# Side-chain replacements in a minibinder against a bacterial chaperone-domain protein

The binder covers a helical surface of a bacterial ubiquinol-cytochrome c chaperone domain-containing protein, where hydrophobic side chains and glycines lie among polar and charged residues. The binder itself is a helical miniprotein of 84 residues.

Target sequence: MSILRRLFPERDQRAPYRPLYDAIVAEARQPAWYLEGGAPDTVDGRFDMVALVLALVLIRLEAEGVPGRLPSTLLTELFVDDMDGQLRQIGVGDVVVGKHVGRMMSALGGRISAYRAALADGGPLADALGRNLWRGAPPADTGPAEARVRALYAALAAMPADALYAGGMPRL

Starting binder sequence: SRRARLRRDLFRFTKTFLFFYFFSRPGAGDPPTDDELDVFDDLVRMANELDFDGIRRRLAAFIEKHGVEFGELILERLDQIRAQ

This is the structural model for those sequences.
């Protein structure tokens, strides 16, 4: 191994997508989702909001075709690392953490598919949000959250992918 | 150590694959099937053992059976970890 390779180790492939991941988290924490949108301001509700914004970004990256696949995978790795770090901080062992992650992933099951279907055909977005954001306890008026999801979806569609990777999440 | 680092990287890989699979699969709200839970348990066990060949075979079979999107990319990520 050359001395240059020892001095300049291969960079983390995920690092270029940290700005986008941080922007996803920042959007998911916007007060409008909770105050007007009715998202629960709980540990579960904040997690569900990050999962929602992540899903919208992943759907946007599907439009890139093959070039979007590696960014989508690496962005997902950042999310999983964030969630894994939180579980390890509470002292859960590797085997137990593995099964907890599996159960968390099953709770996430179908979110991107549900959001994609609702957004693609103009279908009842309230049903997808009801299951995945409100976990069966939706607010009386689902309109504000639905409107914000659709606005973010449209704004993401208008963004060039390069701007998105640099953390240029649209501001609503 | 190198072994501890590889084991940590394999656990991250396993979780990322399962998240990506479950997050994108149809059937909103459906519980995991026994086959889905079995692949997770197998991968965690083999990651703890640093059994790269076992992981690769198990994933390739699961990808083929379920038509997992990005299956080739997933296997390439595994091979990258092995080559570290």
């Amino acid at each position: 191994m050359s001395i240059l390779r020892r001095l300049f180790p291969e960079r983390d492939q995920r690092a270029p997508y940290r700005p986008l991941y941080d922007a996803i988290v920042a959007e998911a924490r916007q007060p409008a989702w909770y105050l007007e949108g009715g998202a629960p301001d709980t540990v579960d509700g904040r997690f569900d909001m990050v999962a929602l914004v992540l899903a919208l970004v992943l759907i946007r990256l599907e439009a890139e075709g093959v070039p979007g696949r590696l960014p989508s995978t690496l962005l997902t790795e950042l999310f999983v690392d964030d969630m894994d770090g939180q579980l390890r901080q509470i002292g859960v062992g590797d085997v137990v953490v593995g099964k907890h992650v599996g159960r968390m992933m099953s709770a996430l099951g179908g979110r991107i598919s549900a959001y994609r279907a609702a957004l693609a055909d103009g279908g009842p977005l309230a049903d997808a949000l009801g299951r995945n954001l409100w976990r069966g306890a939706p607010p009386a008026d689902t309109g504000p959250a639905e409107a914000r999801v659709r606005a973010l979806y449209a704004a993401l569609a208008a963004m060039p992918a390069d701007a998105l990777y640099a953390g240029g999440m649209p501001r609503l | 150590s190198r072994r501890a680092r590889l084991r940590r990287d394999l656990f991250r890989f396993t979780k990322t694959f399962l998240f990506f699979y479950f997050f994108s699969r149809p059937g909103a709200g459906d519980p995991p099937t026994d086959d889905e839970l079995d692949v997770f348990d197998d991968l965690v066990r083999m990651a703890n053992e640093l059994d790269f060949d076992g992981i690769r075979r198990r994933l390739a079979a699961f990808i083929e059976k379920h038509g997992v999107e990005f299956g080739e990319l997933i296997l390439e990520r595994l091979d990258q970890i092995r080559a570290q």

All structures here are models, and all effects on binding are computed from them rather than measured. Each round is compared with the parent, the best design so far.

## Round 1: Arg12→Leu

Problem: Binder Arg12, in helix 1, forms a salt bridge with target Asp81 but sits near the like-charged target Arg14. What does leucine do here?

Solution: Computed binding is about the same, and the parent stays. Leu12 lies against target Glu77, Val80 and Asp81. Added packing and less repulsion may offset the lost salt bridge.

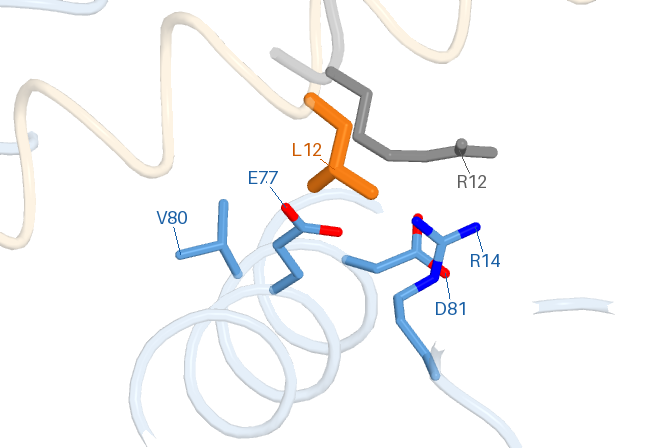
Arg12→Leu, with the old side chain in gray, the new one in orange, and target Arg14, Glu77, Val80 and Asp81 in blue. The close-ups each come from a single predicted structure, whose polar contacts are dashed; the discussion ignores those that don't recur across predictions.

## Round 2: Thr16→Leu

Problem: Binder Thr16, in helix 1, rests against target Glu77. How does a larger, nonpolar leucine fare?

Solution: The variant is expected to be a weaker binder and is dropped. It has no reliably modelled position on the target, so contacts cannot explain the result.

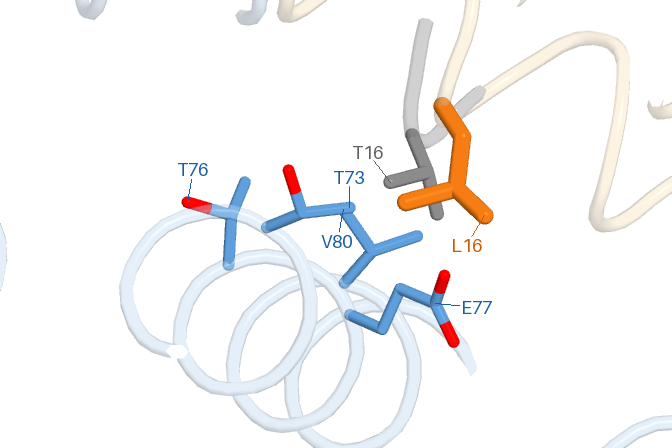
Thr16→Leu beside target Thr73, Thr76, Glu77 and Val80.

## Round 3: Arg12→Tyr

Problem: Binder Arg12 still pairs with target Asp81. What follows when an aromatic ring takes its place?

Solution: The predicted effect is negative, so arginine remains. The variant's placement is uncertain. Since leucine is tolerated, the ring's shape is a likelier cause than the missing charge.

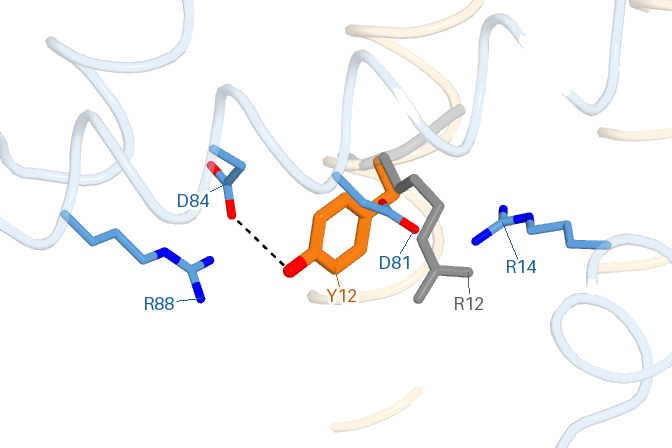
Arg12→Tyr with target Arg14, Asp81, Asp84 and Arg88.

## Round 4: Phe70→Lys

Problem: Phe70, in a binder loop, leans on target Arg69. Does swapping it for lysine matter?

Solution: Predicted affinity hardly moves, and the parent is kept. Lys70 also contacts target Arg69, while binder Phe40 loses touch with target Lys99 and Gly102. The ring at position 70 appears dispensable.

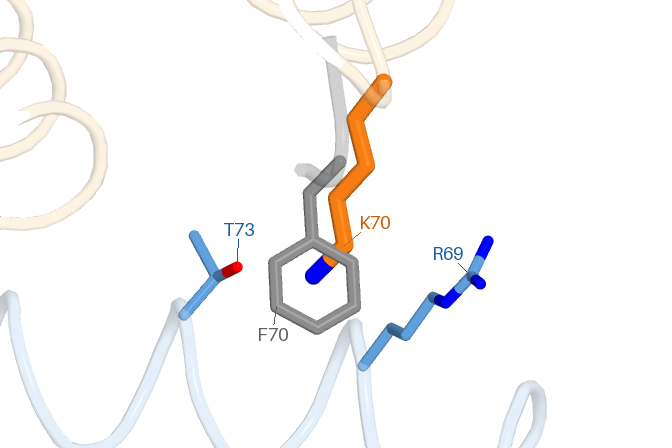
Phe70→Lys near target Arg69 and Thr73.

## Round 5: Phe40→Ser

Problem: Binder Phe40, in helix 2, covers target Gly98, Lys99 and Gly102. What happens with a small, polar serine?

Solution: There is a large predicted gain, and this variant becomes the parent. Ser40 hydrogen-bonds to the backbone of target Gly98 and Gly102. The binder shifts, bringing its Leu18 onto target Met105 and its Leu37 onto target Lys99 and Gly102, while its Lys15 leaves target Val101 and its Phe70 leaves target Arg69.

Glycines leave the backbone exposed, allowing a neighbouring helix to approach closely. Removing a rigid ring probably lets the binder settle against this stretch.

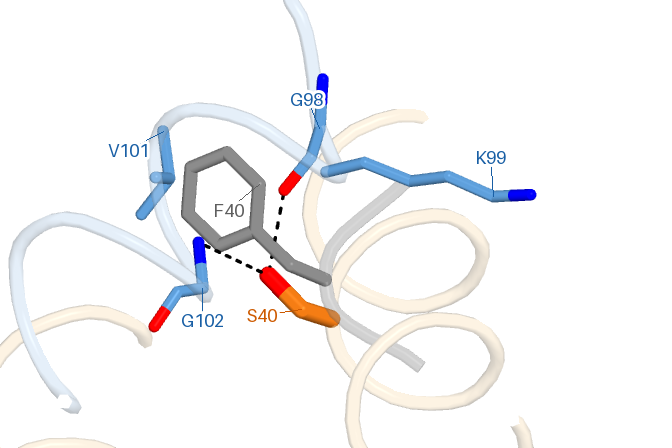
Phe40→Ser facing target Gly98, Lys99, Val101 and Gly102.

## Round 6: Phe20→Leu

Problem: In the new parent, Phe20 of binder helix 1 touches target Ser72 and Thr73. How does leucine compare?

Solution: Computed binding goes up, and Leu20 is carried forward. It sits against target Thr73 and Thr76. A smaller aliphatic group may fit the threonines' methyl groups more comfortably than a flat ring does.

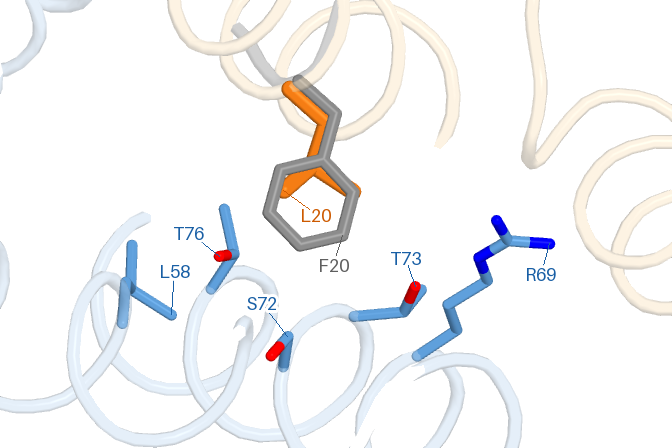
Phe20→Leu among target Leu58, Arg69, Ser72, Thr73 and Thr76.

## Round 7: Thr16→His

Problem: Binder Thr16 now contacts both Thr76 and Glu77 of the target. What is the effect of histidine, a polar ring?

Solution: It is expected to reduce affinity sharply and is not kept. The model offers no dependable bound arrangement. The ring may be too large for the site, though there are no contacts to confirm this.

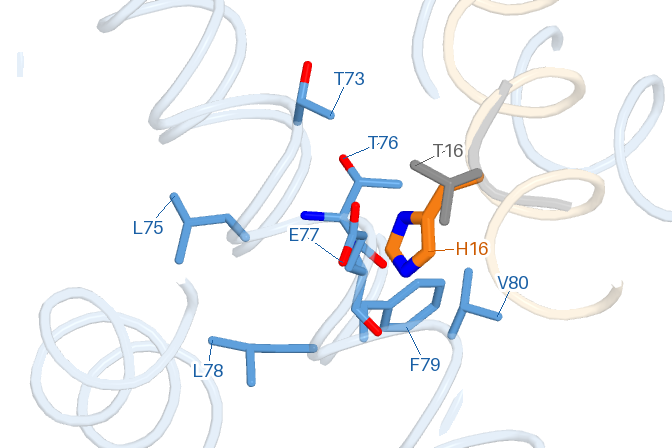
Thr16→His overlaid on the parent's pose, with target Thr73, Thr76, Glu77 and Val80.

## Round 8: Ala83→Glu

Problem: Binder Ala83, in helix 4, makes no consistent contact with the target. What does a negative charge do there?

Solution: The predicted effect is neutral, leaving the parent in place. Glu83 finds no steady partner either, which probably explains the indifference.

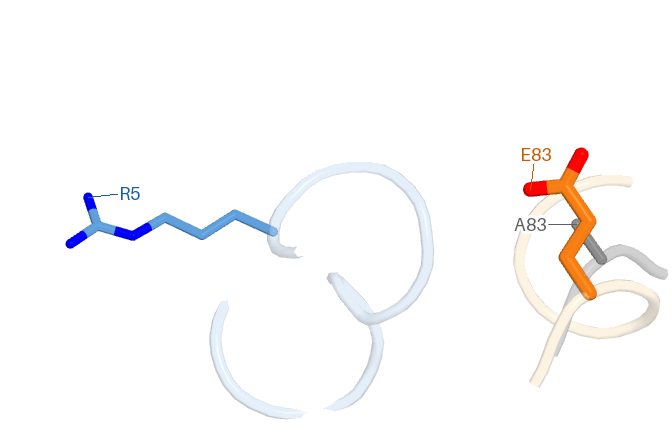
Ala83→Glu shown with target Arg5.

## Round 9: Lys15→Glu + Phe23→Leu

Problem: In binder helix 1, Lys15 forms a salt bridge with target Asp84 and touches target Val80 and Met105. Binder Phe23 nestles among target Leu58, Glu62, Ile112, Ser113 and Arg116. What comes of reversing the charge and replacing the ring together?

Solution: The result is a large predicted loss, and neither replacement is kept. Glu15 pairs with target Arg88 but lies near the negative target Asp84. Leu23 touches target Gly109, Ile112 and Ser113 and keeps a backbone hydrogen bond to target Arg116, yet no longer reaches target Leu58 or Glu62. Repulsion and an underfilled pocket are both plausible causes, and this round cannot separate them.

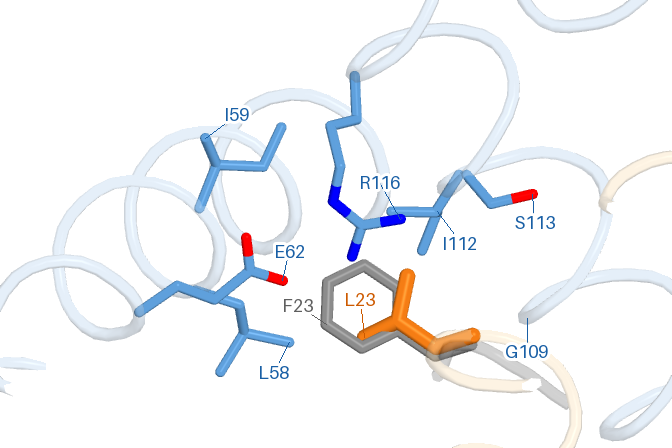
Phe23→Leu with target Leu58, Glu62, Gly109, Ile112, Ser113 and Arg116.

## Round 10: Thr16→Ile

Problem: Binder Thr16 lies on target Thr76 and Glu77. Isoleucine shares its branching but carries an ethyl group in place of the hydroxyl. How does it fare?

Solution: Computed binding goes down steeply, so threonine stays. Ile16 touches target Glu77 and Val80 but not Thr76, and binder Arg12 loses contact with target Glu77. Leucine, histidine and isoleucine are all larger than threonine and lack its hydroxyl, so either feature may matter.

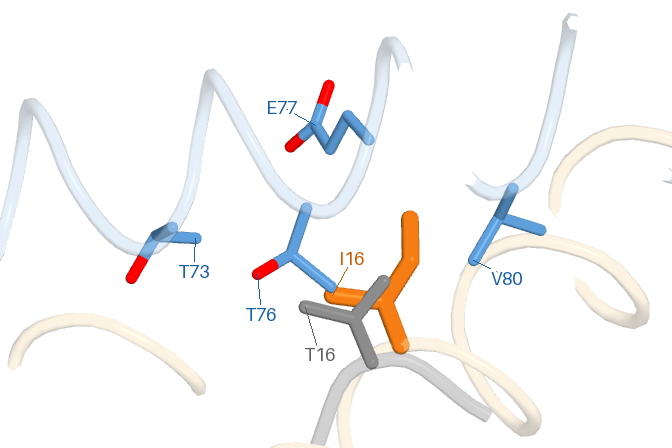
Thr16→Ile next to target Thr73, Thr76, Glu77 and Val80.

## Round 11: Ala28→Trp

Problem: Ala28, in a binder loop, touches target Ser113. What does a much bigger tryptophan bring?

Solution: This variant is expected to be a weaker binder and is set aside. Trp28 spreads over target Gly110, Ser113, Ala114 and Arg131, and binder Phe23 gains contact with target Gly109. The added contacts do not explain the loss, although accommodating the ring might strain the loop.

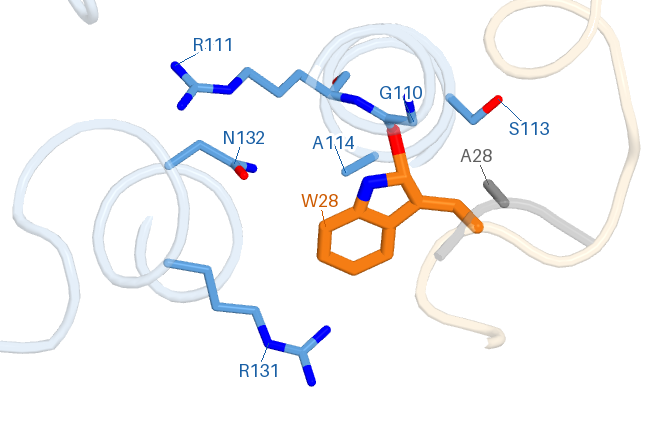
Ala28→Trp alongside target Gly110, Ser113, Ala114 and Arg131.

## Round 12: Asp41→Ala

Problem: Binder Asp41, in helix 2, rests on target Lys99. What happens when its carboxylate is removed?

Solution: Computed binding holds roughly steady, and the parent is unchanged. Ala41 touches target Gly98, and binder Arg77 gains a salt bridge with target Glu10. Either the carboxylate adds little or the new contacts compensate.

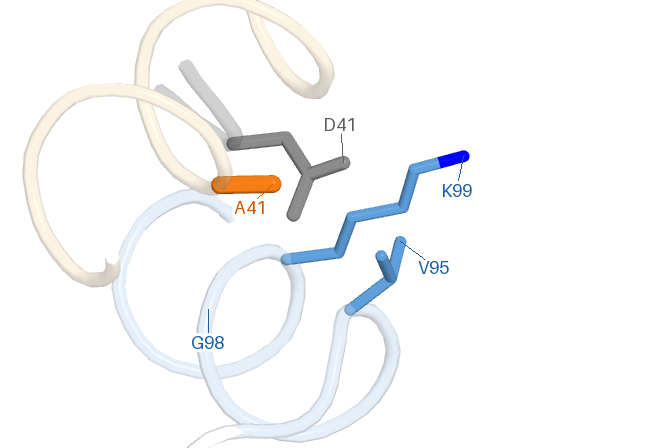
Asp41→Ala near target Val95, Gly98 and Lys99.

## Round 13: Arg12→Tyr

Problem: With Ser40 and Leu20 in the binder, its Arg12 touches target Glu77 as well as pairing with target Asp81. How does tyrosine do in this setting?

Solution: The predicted effect is strongly negative, and arginine is retained. Tyr12 contacts only target Asp84. Unlike leucine in round 1, the ring seems unable to stay against target Glu77 and Asp81.

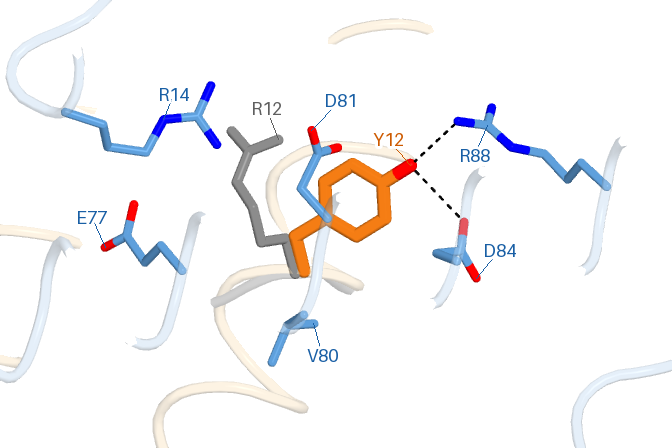
Arg12→Tyr amid target Arg14, Glu77, Val80, Asp81 and Asp84.

## Round 14: Ser24→Arg + Leu73→Val

Problem: Binder Ser24, in helix 1, only grazes target Arg116. Binder Leu73, in helix 4, lies against target Arg69, Leu70 and Thr73. What results from a long, positive side chain at the first position and a shorter nonpolar one at the second?

Solution: The pair is expected to enhance affinity, and both replacements enter the parent. Arg24 forms a salt bridge with target Glu62, despite the nearby positive target Arg116. Val73 keeps contact with target Arg69 and Leu70. Binder Phe19 trades target Leu58 for Leu54, binder Phe23 reaches target Ala55, and binder Phe70 returns to target Arg69. The salt bridge, closer seating or both could be responsible, since neither replacement is tried alone.

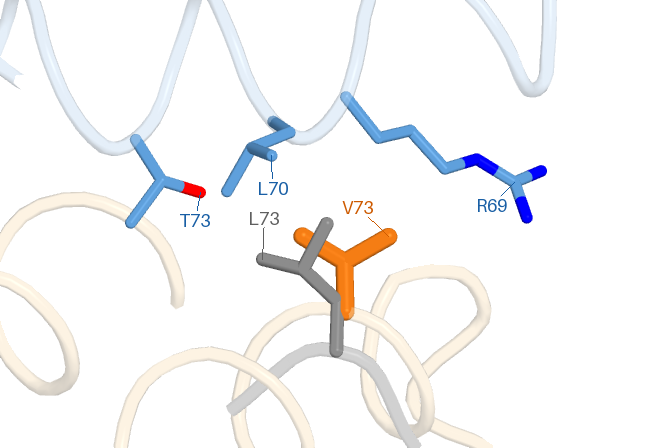
Leu73→Val beside target Arg69, Leu70 and Thr73.

## Round 15: Phe13→Leu + Val39→Leu

Problem: Neither binder Phe13, in helix 1, nor binder Val39, in helix 2, has a stable target contact. What do leucines at both positions do?

Solution: Expected affinity is essentially unchanged, and neither is adopted. Leu13 just brushes target Glu77, Leu39 still has no steady partner, and binder Val73 picks up target Thr73. Both replaced positions appear peripheral to the interface.

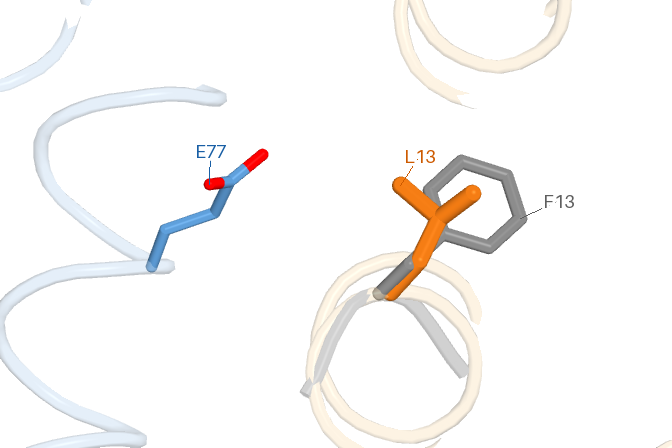
Phe13→Leu shown with target Glu77.

## Round 16: Ser40→Met

Problem: Binder Ser40 hydrogen-bonds to the backbone of target Gly98 and Gly102. How does a long, flexible methionine compare?

Solution: No clear gain or loss is predicted, so serine stays. Met40 gives up those hydrogen bonds and lies on target Arg103 and Ser106, while helix 1 of the binder rearranges its contacts around target Met105. This suggests that round 5 owes more to removing phenylalanine than to anything unique to serine.

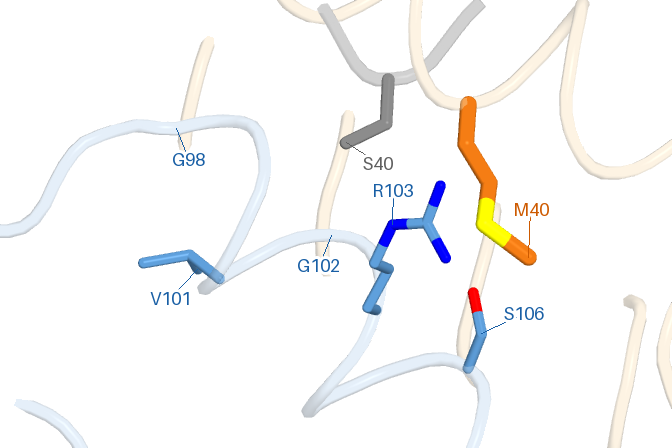
Ser40→Met with target Gly98, Val101, Gly102, Arg103 and Ser106.

## Round 17: Val73→Tyr

Problem: Binder Val73 sits against target Arg69 and Leu70. What is the effect of tyrosine?

Solution: The variant is expected to be a much weaker binder and is discarded. Tyr73 touches only target Leu70. Binder Arg12, Phe23 and Phe70 lose their contacts with target Glu77, Ala55 and Arg69, respectively. The bulky ring probably disturbs the seating of the binder well beyond helix 4.

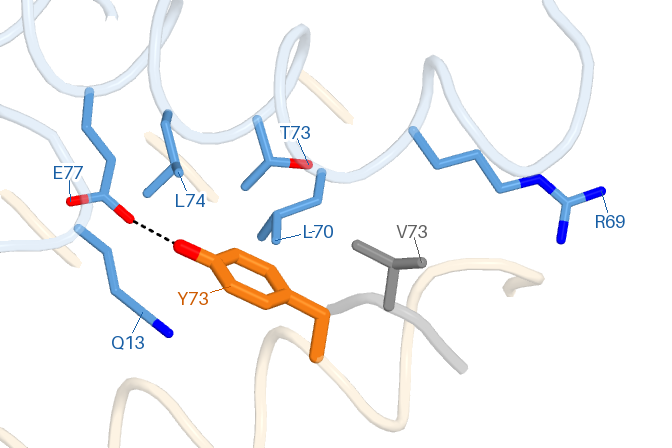
Val73→Tyr among target Gln13, Arg69, Leu70, Thr73 and Leu74.

## The resulting design

The best design is the round 14 variant, carrying Phe20→Leu + Ser24→Arg + Phe40→Ser + Leu73→Val. It is expected to be a much stronger binder than the start, and its interface is modelled with confidence.

Final binder sequence: SRRARLRRDLFRFTKTFLFLYFFRRPGAGDPPTDDELDVSDDLVRMANELDFDGIRRRLAAFIEKHGVEFGEVILERLDQIRAQ

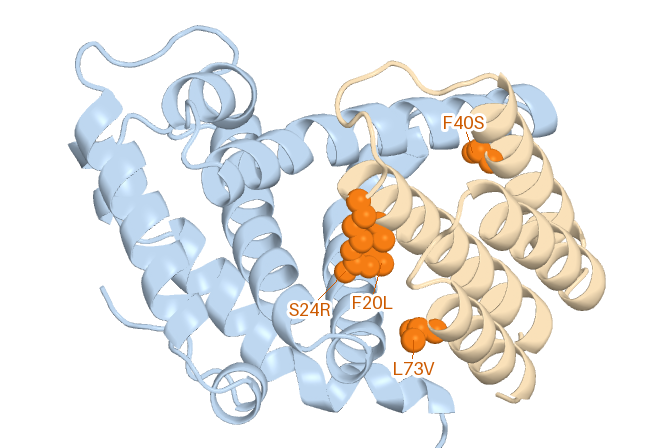
The whole final complex, with the target in pale blue, the binder in pale orange and the side chains that differ from the start as orange spheres.

## What this target wants from a binder

Binder helix 1 carries much of the modelled interface. The predictions favor threonine at position 16 and leucine over phenylalanine at 20, both against target Thr76. Binder Phe19, which is never varied, and Phe23 cover the hydrophobic patch around target Leu54, Leu58 and Ile112. Positive side chains at binder positions 15 and 24 meet target Asp84 and Glu62, though the evidence for positions 15, 23 and 24 comes only from paired replacements. Position 12 accepts arginine or, in the starting design, leucine.

On the binder's flanking helices, the predictions favor small serine or flexible methionine at 40, near the target's glycines, and a compact aliphatic residue such as valine at 73. They disfavor tyrosine at 12 or 73, phenylalanine at 40, tryptophan at 28, larger residues at 16, and Glu15 combined with Leu23.